The starting design was a 67-residue minibinder that laid two helices against ribonuclease H from Eubacteriales.

Target sequence: MAKKYYAVRTGRNPGIYRTWDQCKKQVMGYPAAQYKGFATEEEAQAFMNGGETRTAGDQAGNKGTKLSADFEPDMSRVPEGAALAFVDGSYDISTHRYGCGAVILTKEGQHTISKAFESNEESSLRNVAGEIMGAVSAIEWAIENNLKSLTIYHDYMGVGMWGRGEWKTNLDMTRWYKEFVEDARSSIEINFVKVPAHSGVKYNEMADQLAGKALGIK

Starting binder sequence: QSPHFILLLDMLDYLKEVGGEFAREELEELAEEFRKTREEWLKNGLITPEEAEEFIRMLEEEEKENQ

Here is the predicted structure of the unmutated complex.
């Protein structure tokens, strides 16, 4: 079933395109791009007109060229009651503890999260466990602060894929995480954006440092 | 089996699921991201060389089925 319609809701030129090459020109390197391919024009048009908003990161597998070290979100375009969170994890091999970090941006300012977790069965996932807990902690914070939406910028693709329910889960932690995010959607809109590994995005580097600081490793 | 290898298998399951829905270029970009993840995890000792080779074999087989 080849896709024949590519809907770009947010990109350089929103619209419905008939080829991937045309769609790619609109979304490659465009921060927070929203696009999806469909078999029928009706589905593509529904995506363009739908009430459900999907932000950048709905398409897995973005290369590392879209976000750079000087990326700065335009907070004037962020709706009232919305937040952007940049999350990361860390692992201390000497203690088998893992940590999470998050940098949360709102119109009111910046908030940070830095938490350590004692060695447990989830420690086997190392940095992945930390990044999951970064996302969880950001979601909990956003709900506690009565935000209406949260967009999570994450390094490991699975954080977004499990969070959107698009990947199967074969481990207890990933199954728990998928269910946690689905349950949280009753209280808050949650979106995911994949940040390419080693892109140098400053907020993800800050989140990495917060995760390491939680463990006391420099 | 390494827990990270199980996560790689989740990636393969997804590639199989979307293989008939995504454009060829999207599938290629997705597979490249999976290769980078595998490389990073092998380098960091999170998967074994045997697991890394098995993942590549499975990924290449899936890419053939997707054209």
């Amino acid at each position: 079933m080849a896709k024949k319609y590519y809907a770009v809701r947010t990109g350089r030129n929103p619209g419905i395109y008939r080829t991937w090459d045309q769609c790619k020109k609109q979304v490659m390197g465009y921060p927070a791009a929203q696009y999806k391919g469909f078999a029928t024009e009706e589905e593509a048009q529904a995506f363009m007109n739908g009430g459900e908003t999907r932000t950048a990161g709905d398409q897995a597998g973005n290369k590392g060229t879209k976000l750079s070290a000087d990326f700065e979100p335009d907070m004037s375009r962020v709706p009232e009651g919305a937040a952007l969170a940049f999350v990361d994890g860390s692992y201390d091999i000497s203690t088998h503890r893992y940590g999470c970090g998050a940098v949360i941006l709102t119109k009111e300012g910046q908030h940070t999260i830095s938490k350590a977790f004692e060695s447990n069965e989830e420690s086997s996932l190392r940095n992945v466990a930390g990044e999951i807990m970064g996302a969880v902690s950001a979601i909990e914070w956003a709900i506690e602060n009565n935000l209406k939406s949260l967009t999570i910028y994450h390094d490991y693709m699975g954080v977004g894929m499990w969070g959107r329910g698009e990947w199967k889960t074969n481990l207890d932690m990933t199954r728990w995480y998928k269910e946690f995010v689905e349950d949280a959607r009753s209280s808050i809109e949650i979106n995911f954006v994949k940040v390419p590994a080693h892109s140098g995005v400053k907020y993800n580097e800050m989140a990495d440092q917060l995760a390491g600081k939680a463990l006391g490793i420099k | 089996q390494s827990p990270h290898f199980i996560l790689l298998l989740d990636m393969l399951d997804y590639l199989k699921e979307v293989g008939g829905e995504f454009a060829r270029e999207e599938l290629e970009e997705l597979a490249e991201e999976f290769r980078k993840t595998r490389e990073e995890w092998l380098k960091n000792g999170l998967i074994t060389p045997e697991e890394a080779e098995e993942f590549i074999r499975m990924l290449e087989e899936e890419e053939k089925e997707n054209q």

All structures and outcomes described here came from computation, and none was measured in the laboratory.

On the binder's first helix, His4 lay against target Leu125, Ile6 and Leu7 gathered around target Leu171, and Met11 and Tyr14 met target Trp167. On the second, Leu30 and Phe34 covered target Met157, while Trp41 rested on target Tyr156. Hydrogen bonds and a salt bridge supplemented this largely hydrophobic interface.

Round 1 changed binder glycine 20 to valine and glutamate 33 to tryptophan. Gly20, in a loop, had shared a backbone hydrogen bond with target Met1, and Glu33 had formed the salt bridge with target Lys194. The variant underperformed the starting design in silico and could not be placed reliably. Restricting the loop or removing the charge pair could have been responsible, but the two were not tested apart.

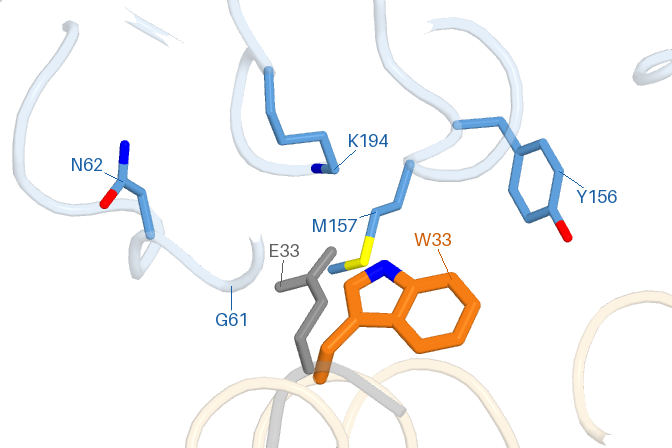
Glutamate 33 to tryptophan is overlaid on the earlier pose near target Tyr156, Met157 and Lys194, with the old side chain gray, the new one orange and target residues blue. Throughout, dashed lines are the polar contacts of just the one model drawn; the text counts only contacts that most of the models share.

Round 2 changed aspartate 10 to glutamate in the first helix, where Asp10 had hydrogen-bonded to target Asn170. This was predicted to improve binding greatly, and the variant became the running best. Glu10 hydrogen-bonded to target Trp162 and to both the side chain and backbone of Asn170, and lay against Lys168. The binder shifted, bringing its Asp13 onto target Lys168 and drawing its Phe34 off target Met157. The extra methylene probably let the same charge reach more partners.

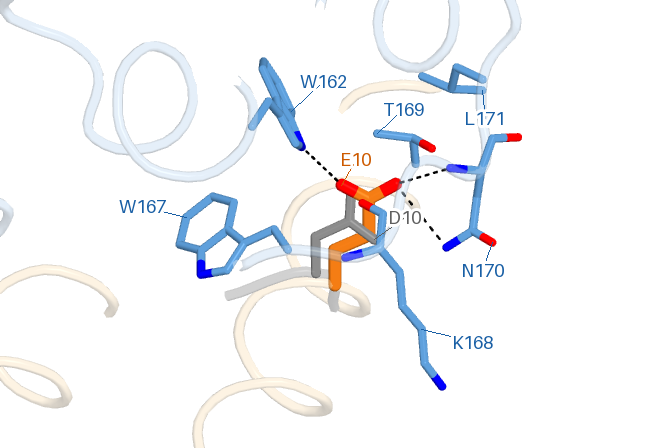
Aspartate 10 to glutamate is shown with target Trp162, Lys168 and Asn170.

In round 3, the change was tyrosine 14 to isoleucine. This first-helix ring had contacted target Met161, Glu166 and Trp167, with a hydrogen bond to Glu166. The calculation strongly disfavored the variant and gave no dependable binding arrangement. A short, branched side chain presumably could replace neither the broad ring nor its hydroxyl.

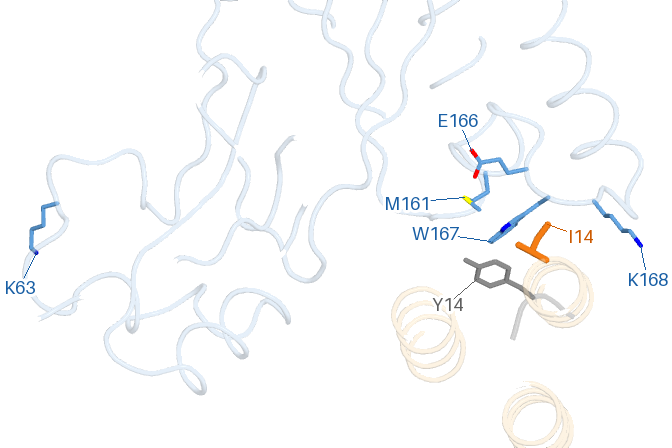
Tyrosine 14 to isoleucine is shown with target Met161, Glu166 and Trp167.

Round 4 changed histidine 4 to phenylalanine, near the start of the first helix, where His4 rested on target Leu125. The variant was expected to be a much weaker binder than the running best, and its position on the target was uncertain. Phenylalanine kept a flat ring but lacked histidine's nitrogens, suggesting that aromatic character alone was insufficient.

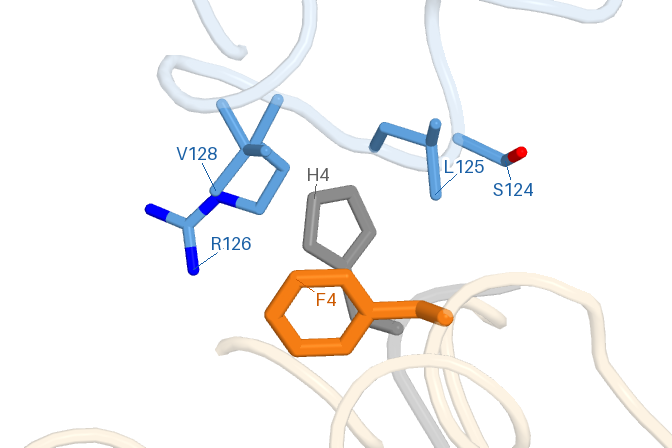
Histidine 4 to phenylalanine appears beside target Ser124, Leu125 and Arg126.

Round 5 changed tyrosine 14 to tryptophan, replacing the ring that lay against target Met161 and Trp167 and hydrogen-bonded to Glu166. The variant underperformed by a wide margin in silico. Trp14 touched target Met157, Met161 and Trp167, but no longer engaged Glu166. Elsewhere, binder Leu7 gained target Val128, binder Phe34 exchanged target Trp167 for Met157, and binder Asp13 left target Lys168. The new hydrophobic contacts apparently did not repay the loss of the hydrogen bond and the disturbance nearby.

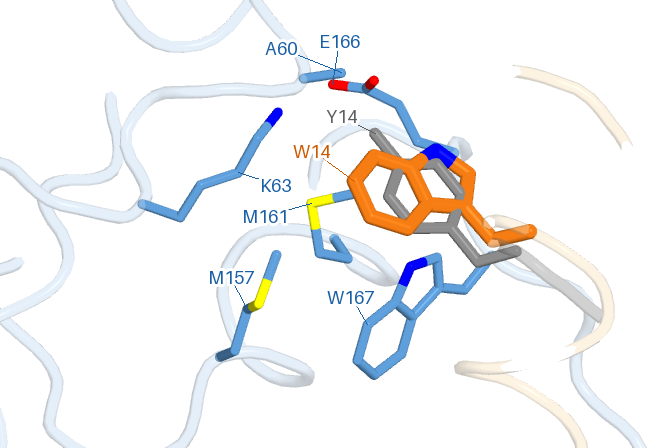
Tyrosine 14 to tryptophan is drawn among target Met157, Met161, Glu166 and Trp167.

Round 6 changed lysine 36 to arginine, at a second-helix position with no consistent partner on the target. The change was predicted to impair binding severely. No reliable placement emerged, and the contacts did not explain why.

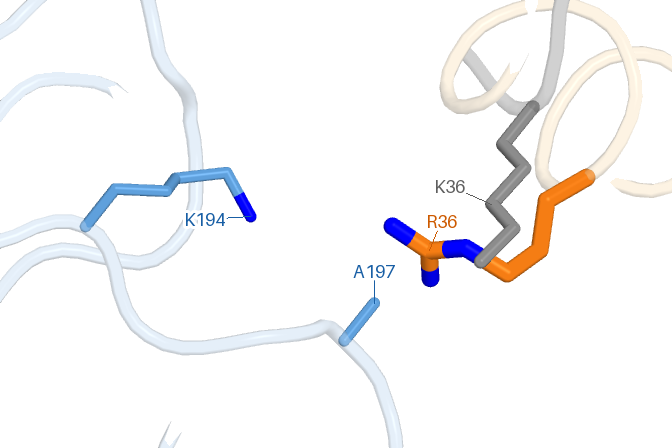
Lysine 36 to arginine is overlaid on the earlier pose near target Lys194 and Ala197.

Round 7 combined histidine 4 to phenylalanine with leucine 46 to aspartate. His4 had touched target Leu125, and Leu46, in the loop after the second helix, had leaned on target Arg126. The pair was heavily disfavored by the calculation, which left the binding geometry unresolved. Because Phe4 alone had done the same, the result said little about Asp46.

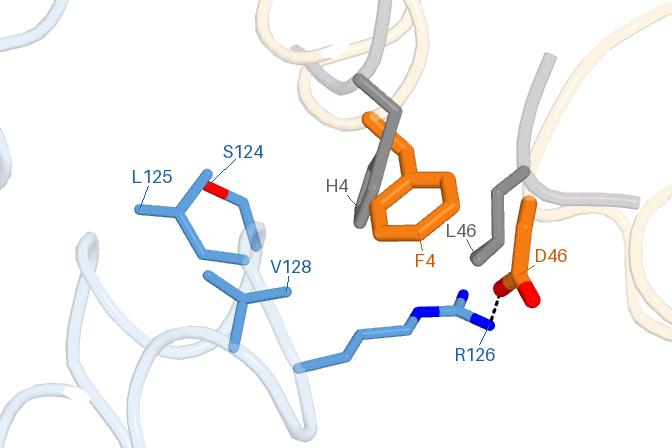
Histidine 4 to phenylalanine and leucine 46 to aspartate are shown with target Leu125 and Arg126.

In round 8, glutamate 39 to aspartate shortened a second-helix side chain that made no sustained contact with the target. A far weaker binder was expected, and the complex could not be modelled with confidence. Aspartate's lower preference for helices may have mattered, since no lost side-chain contact accounted for the result.

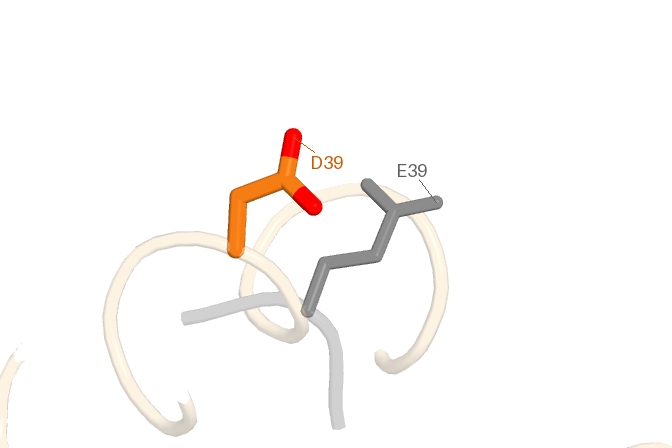
Glutamate 39 to aspartate is overlaid on the earlier pose, with no target residue close enough to draw.

Round 9 changed histidine 4 to isoleucine at the contact with target Leu125. In silico, the variant fell well short of the running best and found no settled position. Although isoleucine is ordinarily a good neighbor for leucine, this site seemed to depend on histidine's shape or polarity.

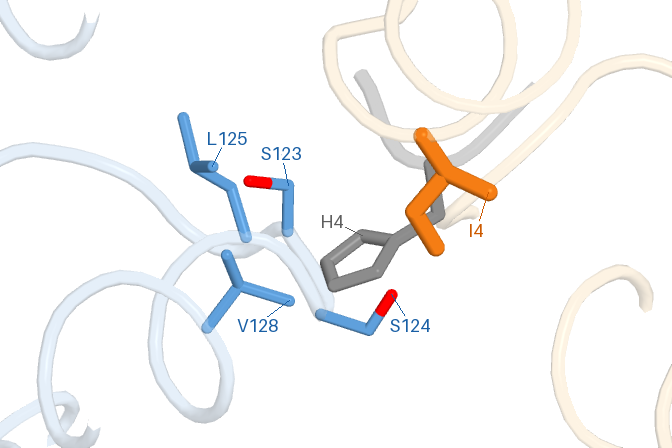
Histidine 4 to isoleucine appears with target Ser124, Leu125 and Val128.

Round 10 paired lysine 43 to arginine with leucine 46 to aspartate. Lys43, on the second helix, had no regular target contact, whereas Leu46 lay against target Arg126. The variant outperformed the running best in silico, and both changes were carried forward alongside Glu10. Asp46 formed a salt bridge with target Arg126, while Arg43 remained without a steady partner. Binder Pro3 also gained contact with target Leu125, and binder His4 with target Arg126. The new charge pair was the likeliest explanation, though a contribution from Arg43 could not be excluded.

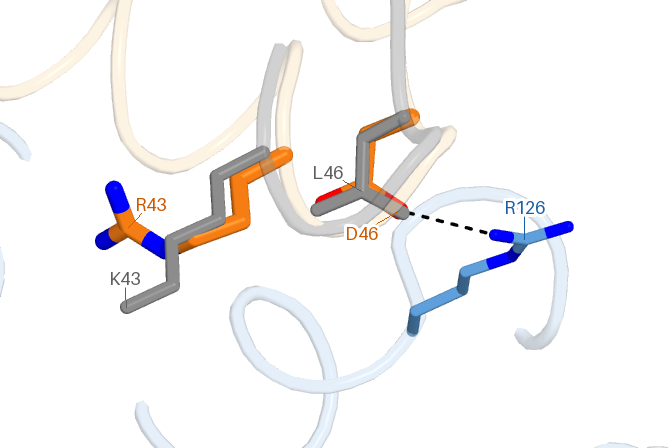
Leucine 46 to aspartate and lysine 43 to arginine are shown with target Arg126.

Round 11 applied lysine 36 to arginine to the new running best, in which Lys36 still had no lasting target contact. The calculation again disfavored it strongly. As before, the binder's placement was uncertain, for no reason evident at the interface.

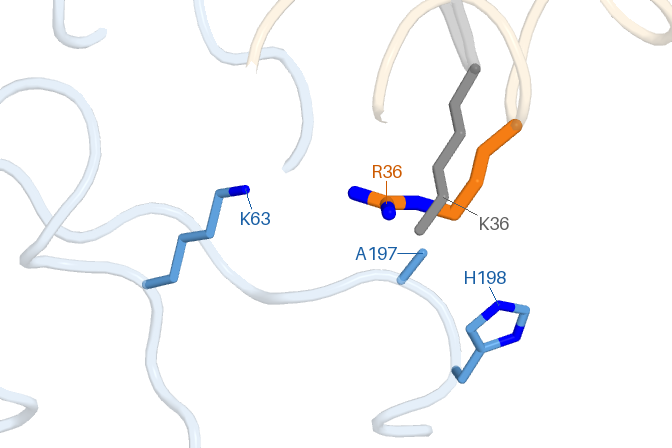
Lysine 36 to arginine is superimposed on the earlier pose near target Lys63, Ala197 and His198.

Round 12 changed histidine 4 to alanine. By then His4 touched target Leu125 and Arg126 and hydrogen-bonded to the Leu125 backbone. Binding was predicted to be greatly impaired, and no trustworthy arrangement was found. A methyl group offered little packing surface and, like the phenylalanine and isoleucine side chains, no hydrogen bond, which strengthened the case for a polar ring here.

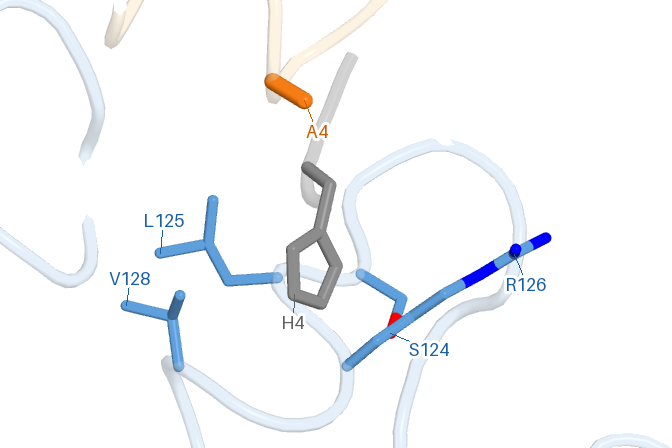
Histidine 4 to alanine is drawn beside target Ser124, Leu125 and Arg126.

Round 13 joined methionine 11 to glutamine with lysine 36 to arginine. Met11, on the first helix, had nestled against target Tyr156 and Trp167, while Lys36 had no fixed partner. The variant was expected to be a much weaker binder and lacked a well-defined placement. A polar amide may have suited those aromatic neighbors poorly, but Arg36 alone had already produced a similar result.

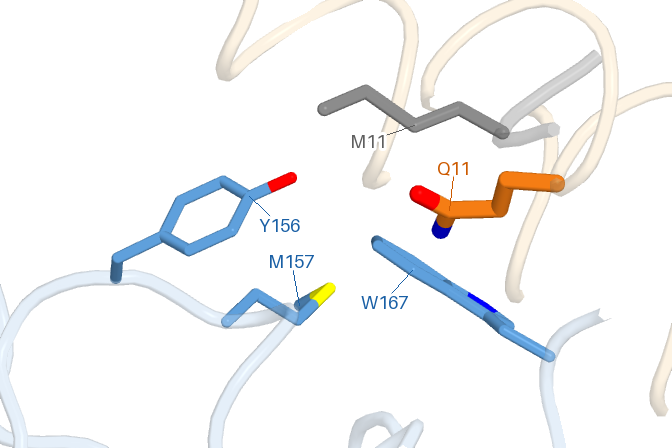
Methionine 11 to glutamine is overlaid on the earlier pose with target Tyr156, Met157 and Trp167.

In round 14, the change was threonine 37 to tyrosine, at a second-helix position that only grazed target Tyr156. The variant underperformed markedly in silico, and its contacts could not be assigned reliably. There may have been too little room for a large ring in the existing arrangement.

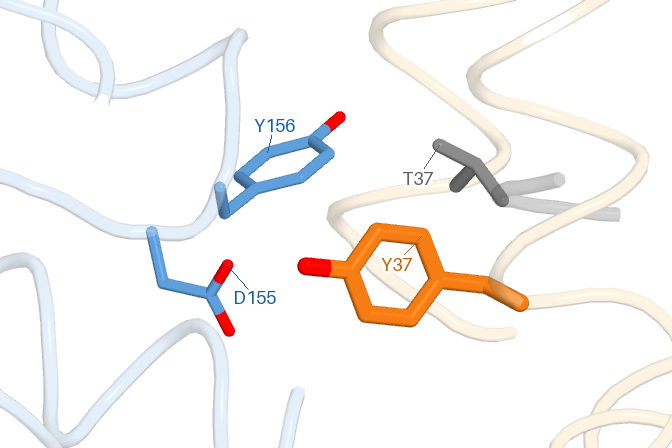
Threonine 37 to tyrosine is overlaid on the earlier pose beside target Asp155 and Tyr156.

Round 15 introduced glutamate 39 to aspartate into the running best, where Glu39 still did not steadily engage the target. Once more, a large impairment of binding was predicted, with no clear binding geometry. The repetition was consistent with an indirect effect on the helix, without establishing one.

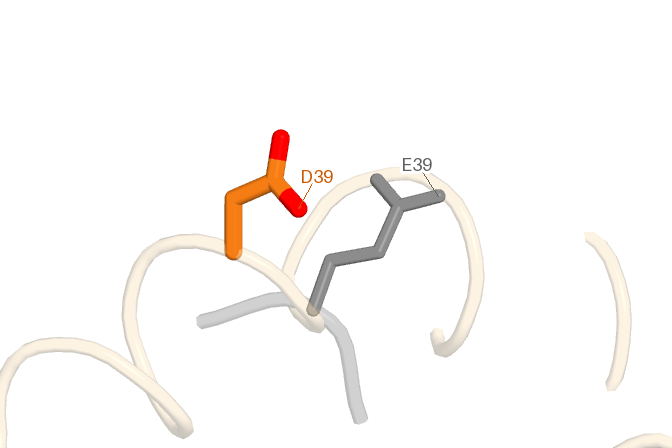
Glutamate 39 to aspartate is superimposed on the earlier pose, with no target residue within drawing distance.

Round 16 changed leucine 7 to isoleucine in the first helix, where Leu7 then contacted target Leu125, Trp162 and Leu171. The calculation favored the variant, making it the running best. Ile7 retained target Trp162 and Leu171 but gave up Leu125, and binder Pro3 gained contact with target Leu171. Moving the side chain's branch point may have let this end of the helix fit the hydrophobic patch more closely.

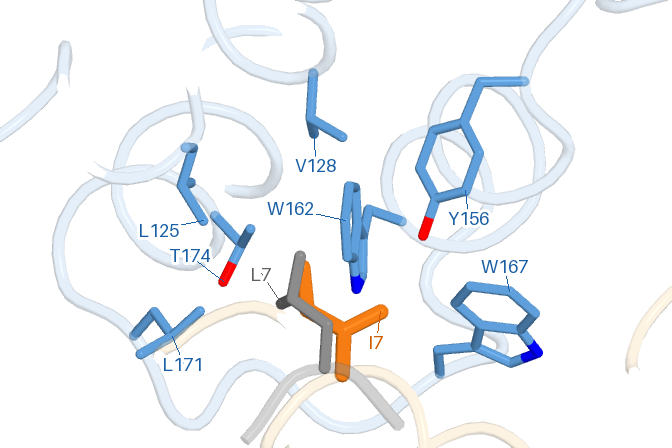
Leucine 7 to isoleucine is shown among target Leu125, Trp162 and Leu171.

Round 17 combined lysine 36 to arginine with threonine 37 to tyrosine. Lys36 had lacked a regular partner, and Thr37 had just brushed target Tyr156. The variant was expected to be a far weaker binder. It adopted a different pose, with Arg36 hydrogen-bonded to the backbone of target Tyr91. Tyr37 lay against target Tyr91, Ile93 and Arg126 and hydrogen-bonded to Asn127. Each change had also been disfavored alone, and their new contacts apparently could not compensate for leaving the earlier arrangement.

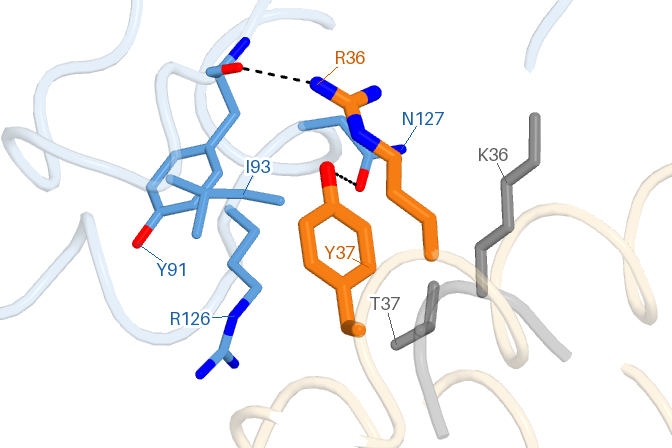
Threonine 37 to tyrosine and lysine 36 to arginine appear near target Tyr91, Ile93, Arg126 and Asn127, with the old binder laid onto the new pose.

Round 18 changed tyrosine 14 to tryptophan in the design carrying Ile7. Tyr14 still contacted target Met161 and Trp167 and hydrogen-bonded to Glu166. The variant underperformed in silico, though less sharply than in round 5. Trp14 reached target Gln59, Met157, Met161 and Trp167 but lost Glu166. Binder Met11, Asp13 and Leu30 also parted from target Tyr156, Lys168 and Met157, respectively. Again, the larger ring seemed to sacrifice a hydrogen bond and unsettle its neighbors.

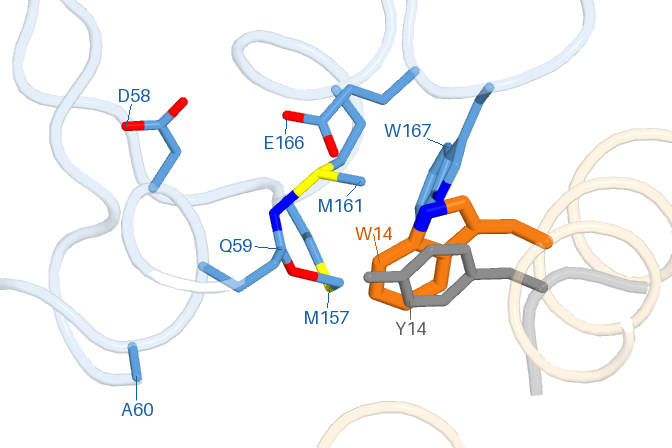
Tyrosine 14 to tryptophan is shown with target Gln59, Met157, Met161, Glu166 and Trp167.

The best design overall was that of round 16, which was predicted to be a much stronger binder than the starting design and had a confidently modelled interface. It carried leucine 7 to isoleucine, aspartate 10 to glutamate, lysine 43 to arginine and leucine 46 to aspartate.

Final binder sequence: QSPHFIILLEMLDYLKEVGGEFAREELEELAEEFRKTREEWLRNGDITPEEAEEFIRMLEEEEKENQ

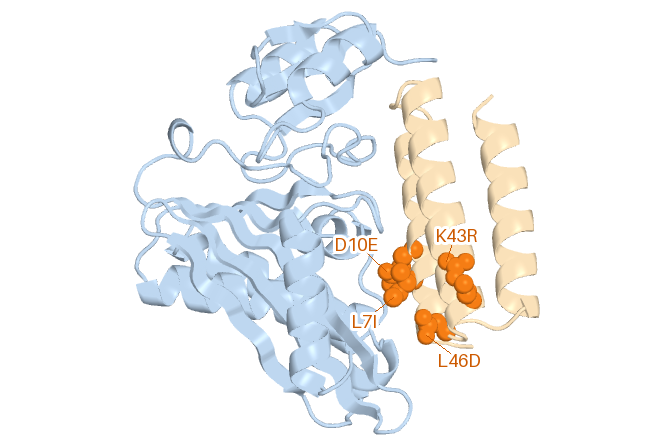
The whole final complex is shown with the target pale blue, the binder pale orange and the side chains that differ from the start as orange spheres.

Against this target, the predictions favored hydrophobic packing accompanied by well-placed polar groups. On the binder's first helix, that meant histidine at position 4 for target Leu125 and its backbone, isoleucine at 7 for target Trp162 and Leu171, glutamate at 10 to reach target Trp162 and Asn170, and tyrosine at 14 to cover target Met161 and Trp167 while bonding to Glu166. An aspartate at 46 facing target Arg126 was favored in company with binder Arg43. Binder Met11, Leu30, Phe34 and Trp41 supplied nonpolar surface for target Tyr156, Met157 and Trp167, and binder Asp13, Glu29 and Glu33 paired with target Lys168, Lys24 and Lys194, although none of these positions was tested alone.

The predictions argued against nonpolar replacements for binder His4, isoleucine or tryptophan at 14, and a bulky tyrosine at 37. They also favored leaving binder Lys36 and Glu39 alone: neither had a steady partner on the target, yet even changes that preserved their charge were strongly disfavored.